# Nanobody variants against Pf3 DNA-binding protein G5P

The target was the DNA-binding protein G5P from Pseudomonas phage Pf3.

Target sequence: MNIQITFTDSVRQGTSAKGNPYTFQEGFLHLEDKPFPLQCQFFVESVIPAGSYQVPYRINVNNGRPELAFDFKAMKRA

Starting nanobody (both chains numbered sequentially): EVQLVESGGGLVQPGGSLRLSCAASGGTSSSDMMGWFRQAPGKEREFVAAIIVRNGLTAYADSVKGRFTISADNSKNTAYLQMNSLKPEDTAVYYCAKKSRSGRIDWGQGTLVTVSS

Modelled complex:
């Protein structure tokens, strides 16, 4: 399943106390039944160039809770 | 009651430019986003551009990216769409929309843009 995400250049990066890098990047999630895209924060492994992408995703269930798992390594420019 | 008034539409040759304006008035709810949408004859309304009022972040449809620029003047409750390098496929009725923080969406009546030689 694919969904369109538009990433912006708004990024927050840092290093955890254990020395692990982290990146939060702002994006917009495009849904077919919503006229406006939805503002979201995405945890990403590295800064994604600003732009629109078709992002593969799966729905996982962890401890009885549904979660989205995005595959940013397999995404393609939209 | 919220009212949105679009202006700036018209006839332009391919490669030309237009600037659309959308003035919002009335209502008491704060805006979350302002945006532009368009509907070409025989087609469904499609997203063009949006801006988050609080921080100025923008999103664009891929078909207009690099040619159109959305901006806002929050002191005037107005959004703008600068349209450059216009193509015949940009011909449509352009609608302004405002999304409140409650999620309510208010729509303008539209302004016609025709790109034709």
């Amino acid at each position: 399943m694919n969904i369109q995400i538009t990433f912006t250049d708004s990024v927050r990066q840092g290093t955890s106390a254990k020395g692990n890098p982290y990146t939060f990047q702002e994006g917009f999630l495009h849904l077919e039944d919503k006229p406006f895209p939805l503002q979201c924060q995405f945890f990403v492994e590295s800064v994604i160039p600003a732009g629109s992408y078709q992002v593969p995703y799966r729905i996982n269930v962890n401890n009885g809770r549904p979660e989205l798992a995005f595959d940013f390594k397999a995404m393609k420019r939209a | 009651e919220v009212q949105l008034v679009e202006s700036g539409g018209g006839l332009v040759q391919p490669g030309g430019s237009l600037r659309l304006s959308c003035a919002a008035s009335g209502g008491t709810s704060s805006s979350d986003m302002m945006g532009w949408f368009r509907q070409a004859p025989g087609k469904e309304r499609e997203f063009v551009a949006a801006i988050i009022v609080r921080n100025g972040l923008t999103a664009y449809a891929d078909s207009v990216k690099g040619r159109f620029t959305i901006s806002a003047d929050n002191s005037k409750n107005t959004a703008y769409l600068q349209m450059n390098s216009l193509k015949p496929e940009d011909t449509a009725v352009y609608y302004c929309a405002k999304k409140s923080r409650s999620g309510r969406i208010d729509w303008g009546q539209g302004t016609l843009v025709t790109v034709s030689s």

All structures and outcomes here were computational predictions, and none was checked by experiment.

## The CDR loops

The first variant carried N55D in the nanobody's CDR2. Asn55 had no contacts to assign, because the starting design had no reliable placement on the target. The variant ranked about the same, so the start remained the current lead. Adding a negative charge here left the binding mode unresolved.

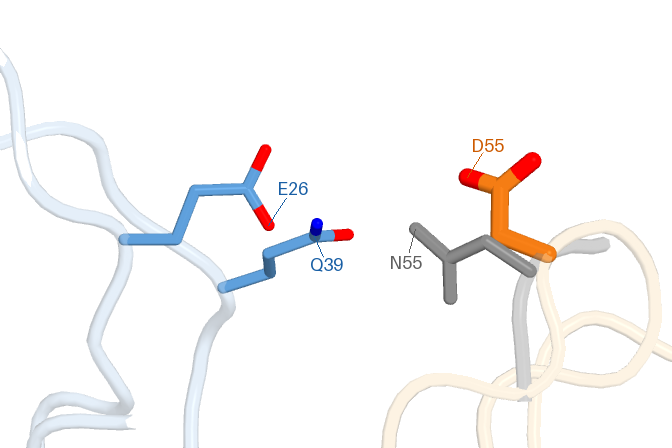
N55D near target Glu26 and Gln39, with the old side chain in gray, the new one in orange and target residues in blue. Only one of the repeated predictions is pictured each time, with dashes for its possible hydrogen bonds; a bond that most other predictions lack is treated as absent in the text.

L57I/T58K/K99E changed Leu57 and Thr58 in CDR2 and Lys99 in CDR3, none with a known partner. Predicted binding was essentially unchanged. The nanobody still had no settled position, and the mutations were dropped.

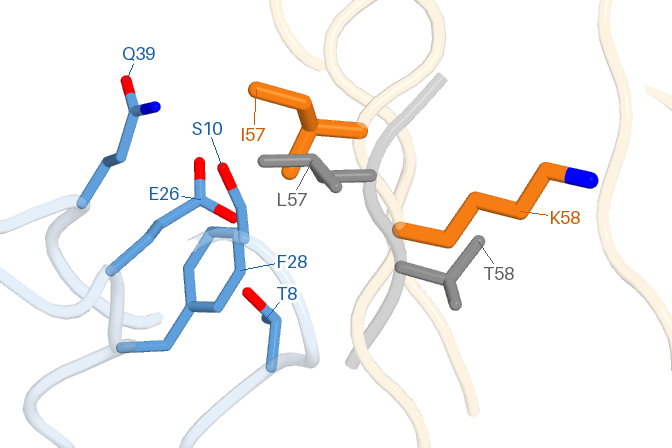
L57I and T58K with target Thr8, Ser10, Glu26, Phe28 and Gln39.

M33F put an aromatic ring in place of CDR1's flexible Met33, whose contacts were likewise undefined. This was a poorer predicted binder than the start. Neither design docked convincingly, so no contact could explain the drop.

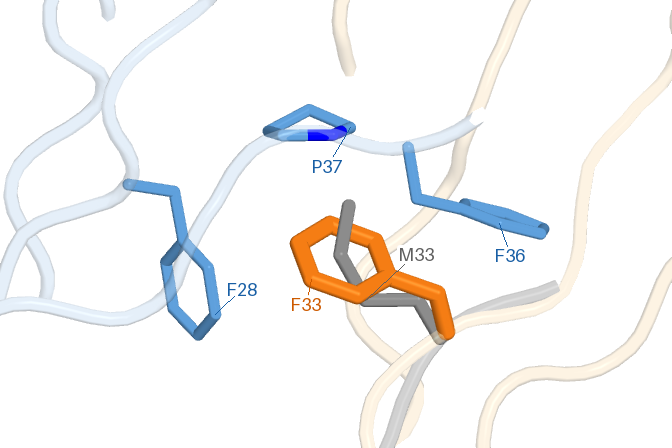
M33F near target Phe28, Phe36 and Pro37, with the old binder laid onto the new pose.

L57A trimmed Leu57, still without an assigned partner, to a methyl group. The ranking hardly moved. With the placement uncertain, this said little about what the position needed.

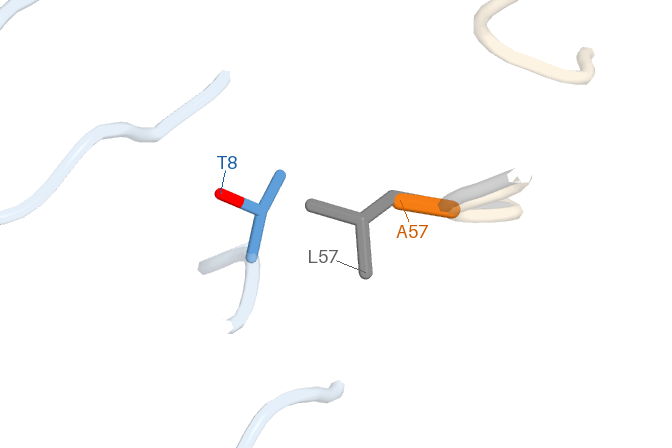
L57A near target Thr8, with the old binder laid onto the new pose.

M33V/M34R/L57I replaced both neighboring CDR1 methionines along with Leu57, all lacking defined contacts. The variant came out level with the start. It also failed to settle on the target and was not kept.

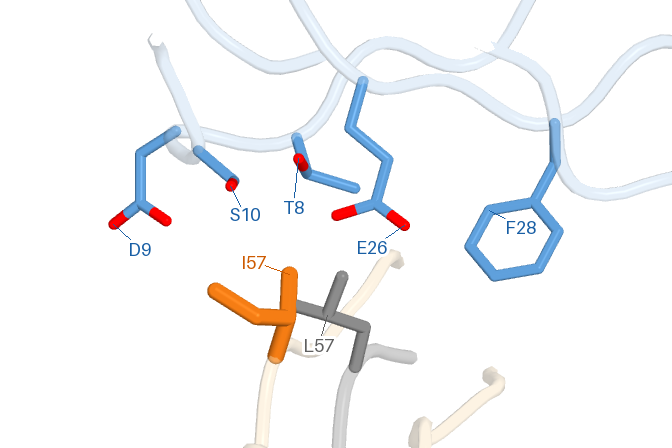
L57I with target Thr8, Asp9, Ser10, Glu26 and Phe28.

A50V/T58K/I105V altered Ala50 and Thr58 in CDR2 and Ile105 in CDR3, which had no established contacts either. This variant was predicted to bind more tightly and became the current lead.

A defined interface now appeared. The nanobody's Val50 sat against target Phe28, Phe36 and Pro37, its Val105 met target Pro35 and Phe36, and its Lys58 only grazed target Thr8 and Phe28. Valine offers a compact, greasy surface that suits aromatic and proline rings, so the valines plausibly improved the fit to this hydrophobic patch. The mutations arrived together, however, and none could be credited alone.

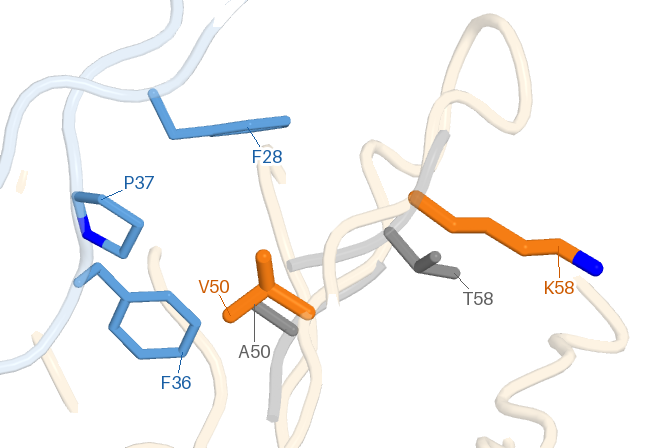
A50V and T58K with target Phe28, Phe36 and Pro37.

## Around target Phe28 and Phe36

G35T/I52L/K98R touched all three CDRs. In the current lead, Gly35 and Lys98 brushed target Phe36, while Ile52 rested on target Phe28 and Gln39. The variant ranked far lower. The docking became unreliable, perhaps because threonine needed room that glycine had left free, though the reshaped residue 52 or the larger arginine could also have been responsible.

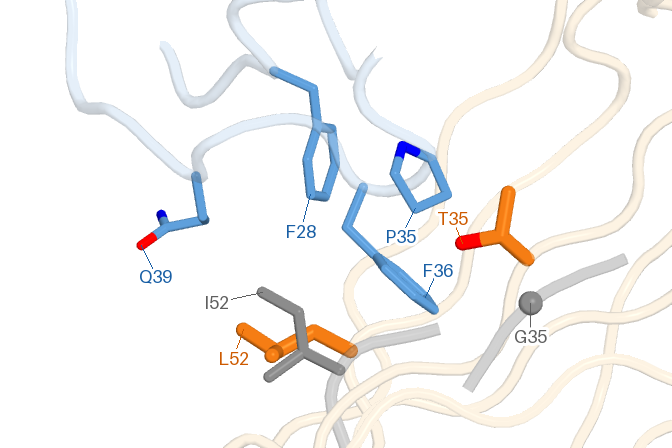
I52L and G35T with target Phe28, Pro35, Phe36 and Gln39.

Next came M33R/V50I/L57Y. The nanobody's Met33 had lain against target Phe28 and Phe36, Val50 against those rings and Pro37, and Leu57 against target Thr8, Glu26, Phe28 and Gln39. The result was a much poorer predicted binder, with no dependable binding mode. Every replacement was larger, and arginine brought charge to a nonpolar contact, so crowding and the cost of burying that charge were both plausible causes.

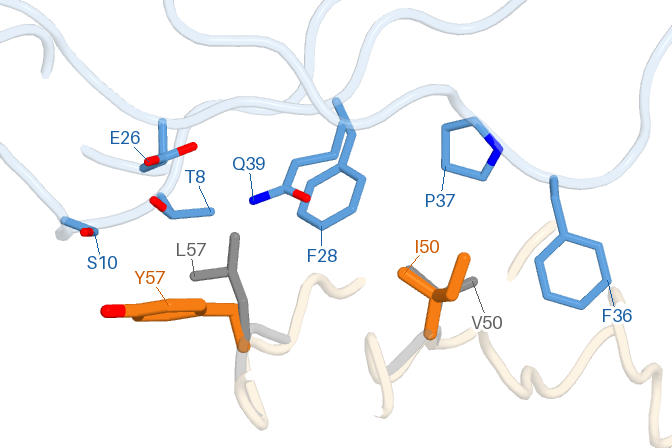
L57Y and V50I laid onto the earlier design's pose, with target Thr8, Glu26, Phe28, Phe36 and Gln39.

V50A/I52L/K99R returned position 50 to alanine. It changed Val50 on the target's hydrophobic patch, Ile52 beside target Phe28 and Gln39, and Lys99, which leaned on target Phe36. Predicted binding was far weaker, and the interface could no longer be placed. Alanine would cover less of the patch than valine, but the accompanying mutations prevented a firm attribution.

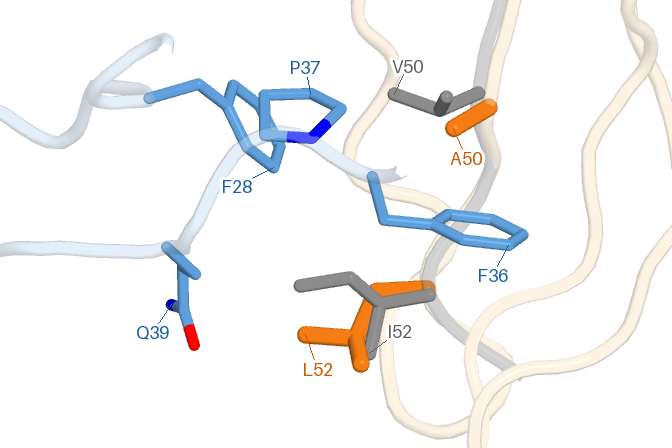
V50A and I52L with target Phe28, Phe36, Pro37 and Gln39.

V50L/I52P/K99R revisited the same nanobody residues and their contacts with target Phe28, Phe36, Pro37 and Gln39. It too ranked far below the current lead, without a credible docked position. Leucine branches farther from the backbone than valine and may have fitted poorly. Proline removes a backbone hydrogen-bond donor and could have distorted CDR2.

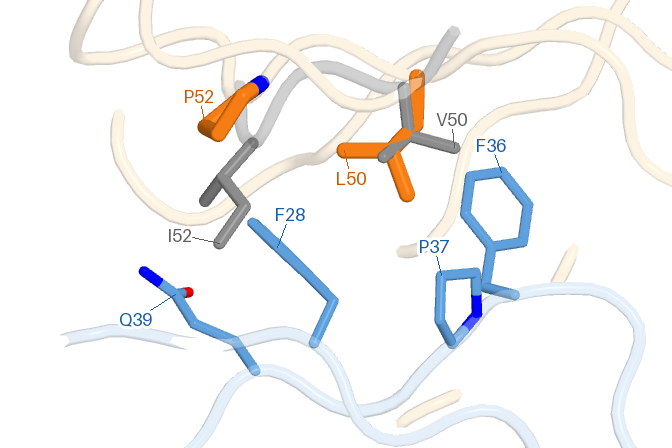
V50L and I52P with target Phe28, Phe36, Pro37 and Gln39.

G35D/K99R/V105L changed the nanobody's Gly35, Lys99 and Val105, all of which bordered target Phe36, with Val105 also touching target Pro35. The variant was expected to be a much weaker binder. Its placement was uncertain, and an aspartate beside a phenyl ring, possibly cut off from water, was one reasonable suspect. K99R had now appeared in three steep declines, though never by itself.

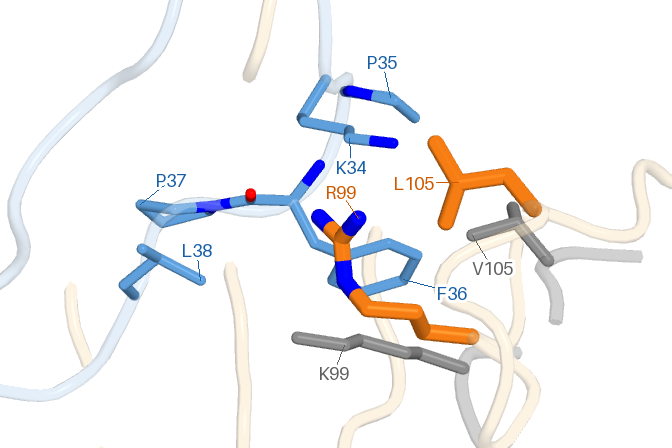
K99R and V105L laid onto the earlier design's pose, with target Lys34, Pro35, Phe36, Pro37 and Leu38.

M33F was then tested alone on the current lead, where Met33 contacted target Phe28 and Phe36. The ranking fell sharply and the defined interface disappeared. An aromatic partner might seem natural for these rings, but methionine can bend around its neighbors, and the rigid phenylalanine apparently could not be accommodated in this particular background.

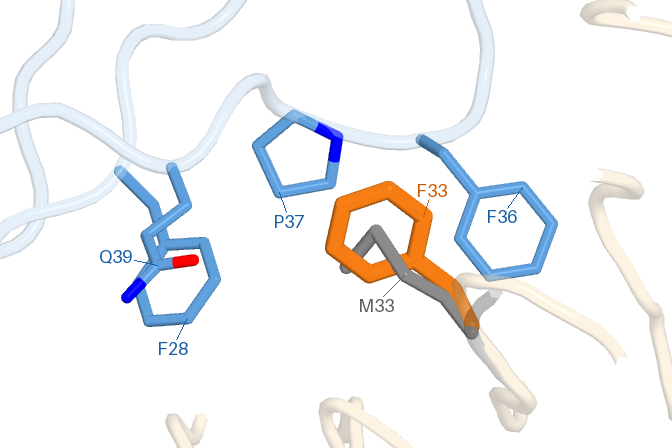
M33F laid onto the earlier design's pose, with target Phe28, Phe36, Pro37 and Gln39.

## CDR2 and target Gln39

I52N/N55D/L57I was confined to CDR2. Ile52 had rested on target Phe28 and Gln39, Asn55 had just reached Gln39, and Leu57 had spanned target Thr8, Glu26, Phe28 and Gln39. The variant was a better predicted binder and took over as the current lead, keeping the earlier A50V/T58K/I105V.

The nanobody's Asn52 and Asp55 both hydrogen-bonded to target Gln39, with Asn52 also lying against it, while Ile57 settled on target Ser10, Glu26 and Phe28. A glutamine amide can both donate and accept hydrogen bonds, so giving it polar partners probably helped, although the individual contributions were not separated. N55D and L57I had made no evident difference in variants of the start, perhaps because there was then no settled interface to refine.

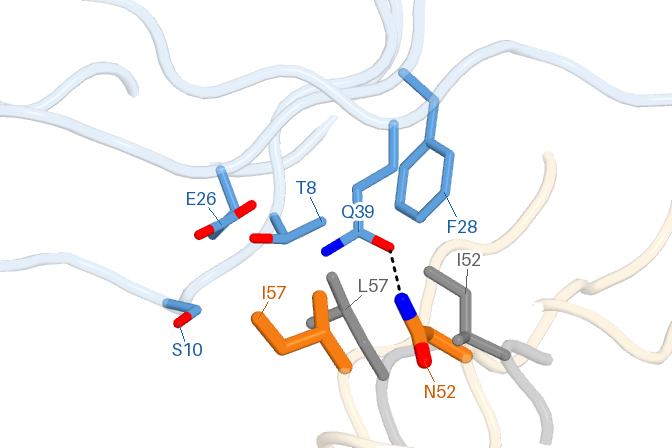
L57I and I52N with target Thr8, Ser10, Glu26, Phe28 and Gln39.

## CDR1, CDR3 and the Phe36 region

K99E reversed the charge of the nanobody's Lys99, which lay against target Phe36. This single mutation ranked higher and was carried into the current lead.

Glu99 touched the same ring, so the contacts alone did not explain the gain. Target Lys34 was nearby, and a negative charge may have suited that neighborhood better than a positive one. This would also fit the poor showing of the variants containing K99R, but no salt bridge was seen. The lack of benefit when K99E was tried on the start may again have reflected the unsettled docking.

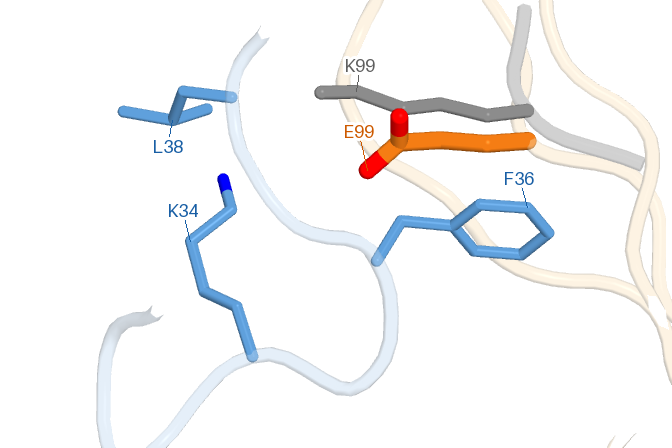
K99E with target Lys34, Phe36 and Leu38.

M33F returned in this updated background, with Met33 still against target Phe28 and Phe36. This time the variant was predicted to bind about as well as the current lead, which stayed in place.

Phe33 kept those contacts and reached target Gln39. Elsewhere, the nanobody's Phe47 picked up target Pro37 as Val50 lost it, and its Asp62 stopped resting on target Gly51. The interface seemed to absorb the ring by shifting, with gains offsetting losses. The revised CDR2 or Glu99 may have allowed this, but phenylalanine had improved none of the three backgrounds.

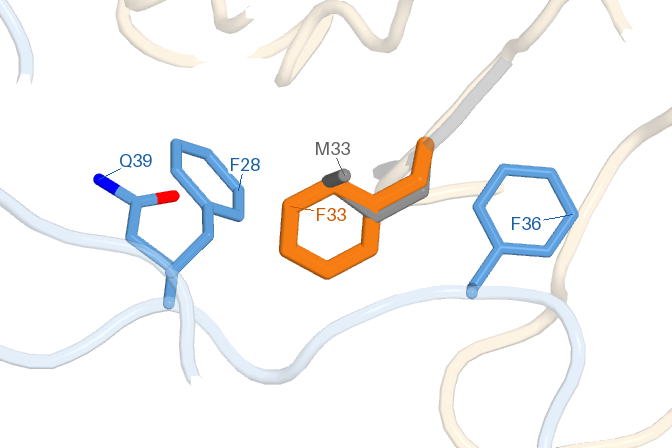
M33F with target Phe28, Phe36 and Gln39.

M33I/V50T/A97S changed Met33 on target Phe28 and Phe36, Val50 on those rings and Pro37, and CDR3's Ala97 on Phe36. It was expected to bind far more weakly, and no trustworthy complex emerged. Threonine is nearly valine's shape and serine is close to alanine in size, but each adds a hydroxyl that is costly to bury without a partner. That may have spoiled the hydrophobic contact, as might the stiffer isoleucine.

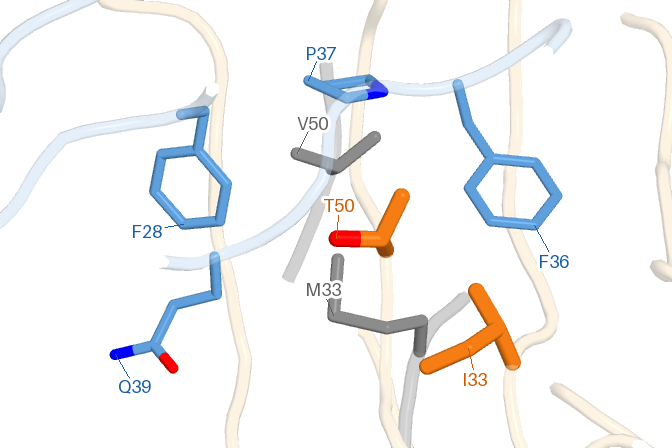
V50T and M33I with target Phe28, Phe36, Pro37 and Gln39.

In N52L/A97I/V105I, the replaced residues were Asn52, hydrogen-bonded to target Gln39, Ala97 against target Phe36, and Val105 against target Pro35 and Phe36. This was a far poorer predicted binder whose position could not be resolved. Leucine cannot make asparagine's side-chain hydrogen bond, and the isoleucines may have overfilled the space around Phe36.

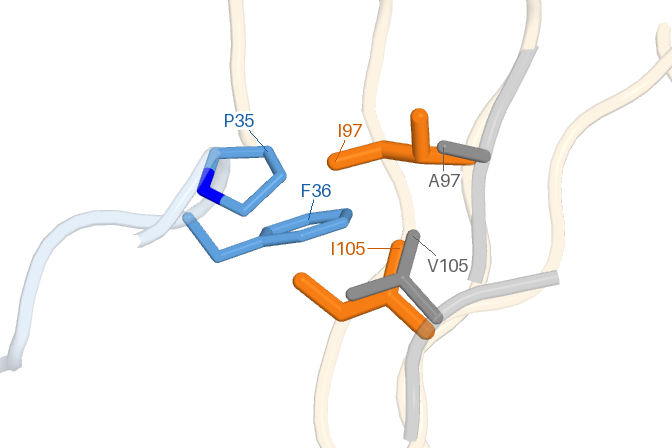
V105I and A97I laid onto the earlier design's pose, with target Pro35 and Phe36.

G35I/V50I/N52H enlarged the nanobody's Gly35 at the edge of target Phe36, Val50 on the hydrophobic patch, and Asn52 at target Gln39. The variant ranked far lower and lost its defined placement. Extra bulk at 35 and 50 may have held the surfaces apart. Histidine can form hydrogen bonds, but its ring might not have reproduced asparagine's geometry.

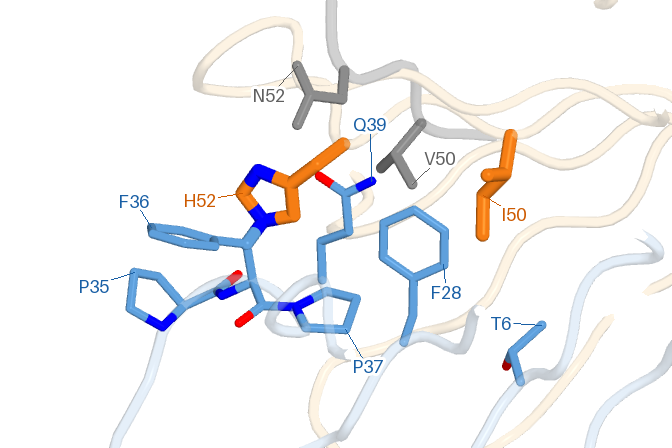
V50I and N52H with target Phe28, Pro35, Phe36, Pro37 and Gln39.

## The whole interface

The best design overall was the K99E variant, carrying A50V/I52N/N55D/L57I/T58K/K99E/I105V relative to the start. It ranked far above the starting nanobody, although its predicted interface was only moderately certain.

Final sequence: EVQLVESGGGLVQPGGSLRLSCAASGGTSSSDMMGWFRQAPGKEREFVAVINVRDGIKAYADSVKGRFTISADNSKNTAYLQMNSLKPEDTAVYYCAKESRSGRVDWGQGTLVTVSS

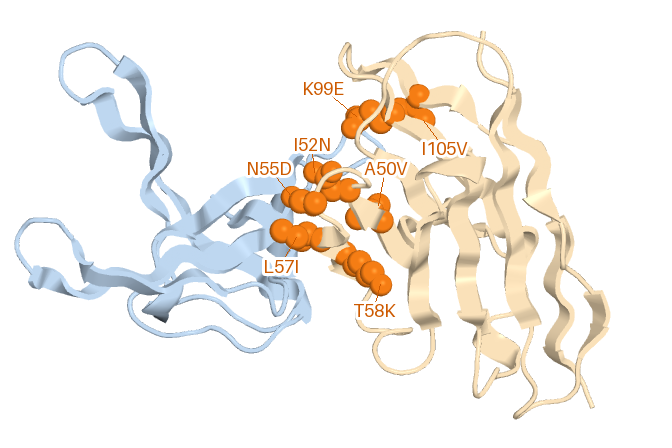
The final complex, with the target in pale blue, the binder in pale orange and side chains that differ from the start as orange spheres.

The predictions favored a close-fitting, mostly nonpolar surface over target Phe28, Pro35, Phe36 and Pro37. The nanobody supplied it with flexible Met33, compact Val50 and Val105, and small Ala59 and Ala97, while Gly35 left room beside Phe36. At the edges, they favored polar Asn52 and Asp55 facing target Gln39, Ile57 reaching across target Phe28, and glutamate over lysine at binder position 99. Lys58 was carried along without a clear role.

The nanobody's framework also took part, though it was never varied. Phe37 lay on target Pro35 and Phe36, Trp107 on target Pro35, Phe47 on target His30, and Lys65 on target Ala50. Asp62 sat against target Gly51 and Ser52, hydrogen-bonded to the Ser52 backbone and formed a salt bridge with target Arg77.

The predictions disfavored variants that added a side chain at binder position 35, moved away from valine at 50 or 105, replaced Ala97 or Asn52, or put arginine at 33 or 99. Those mutations came in combinations, so each warning was tentative. Overall, the modelled target preferred modest hydrophobic side chains on its rings, without extra bulk or buried polar groups, and hydrogen-bonding partners at Gln39.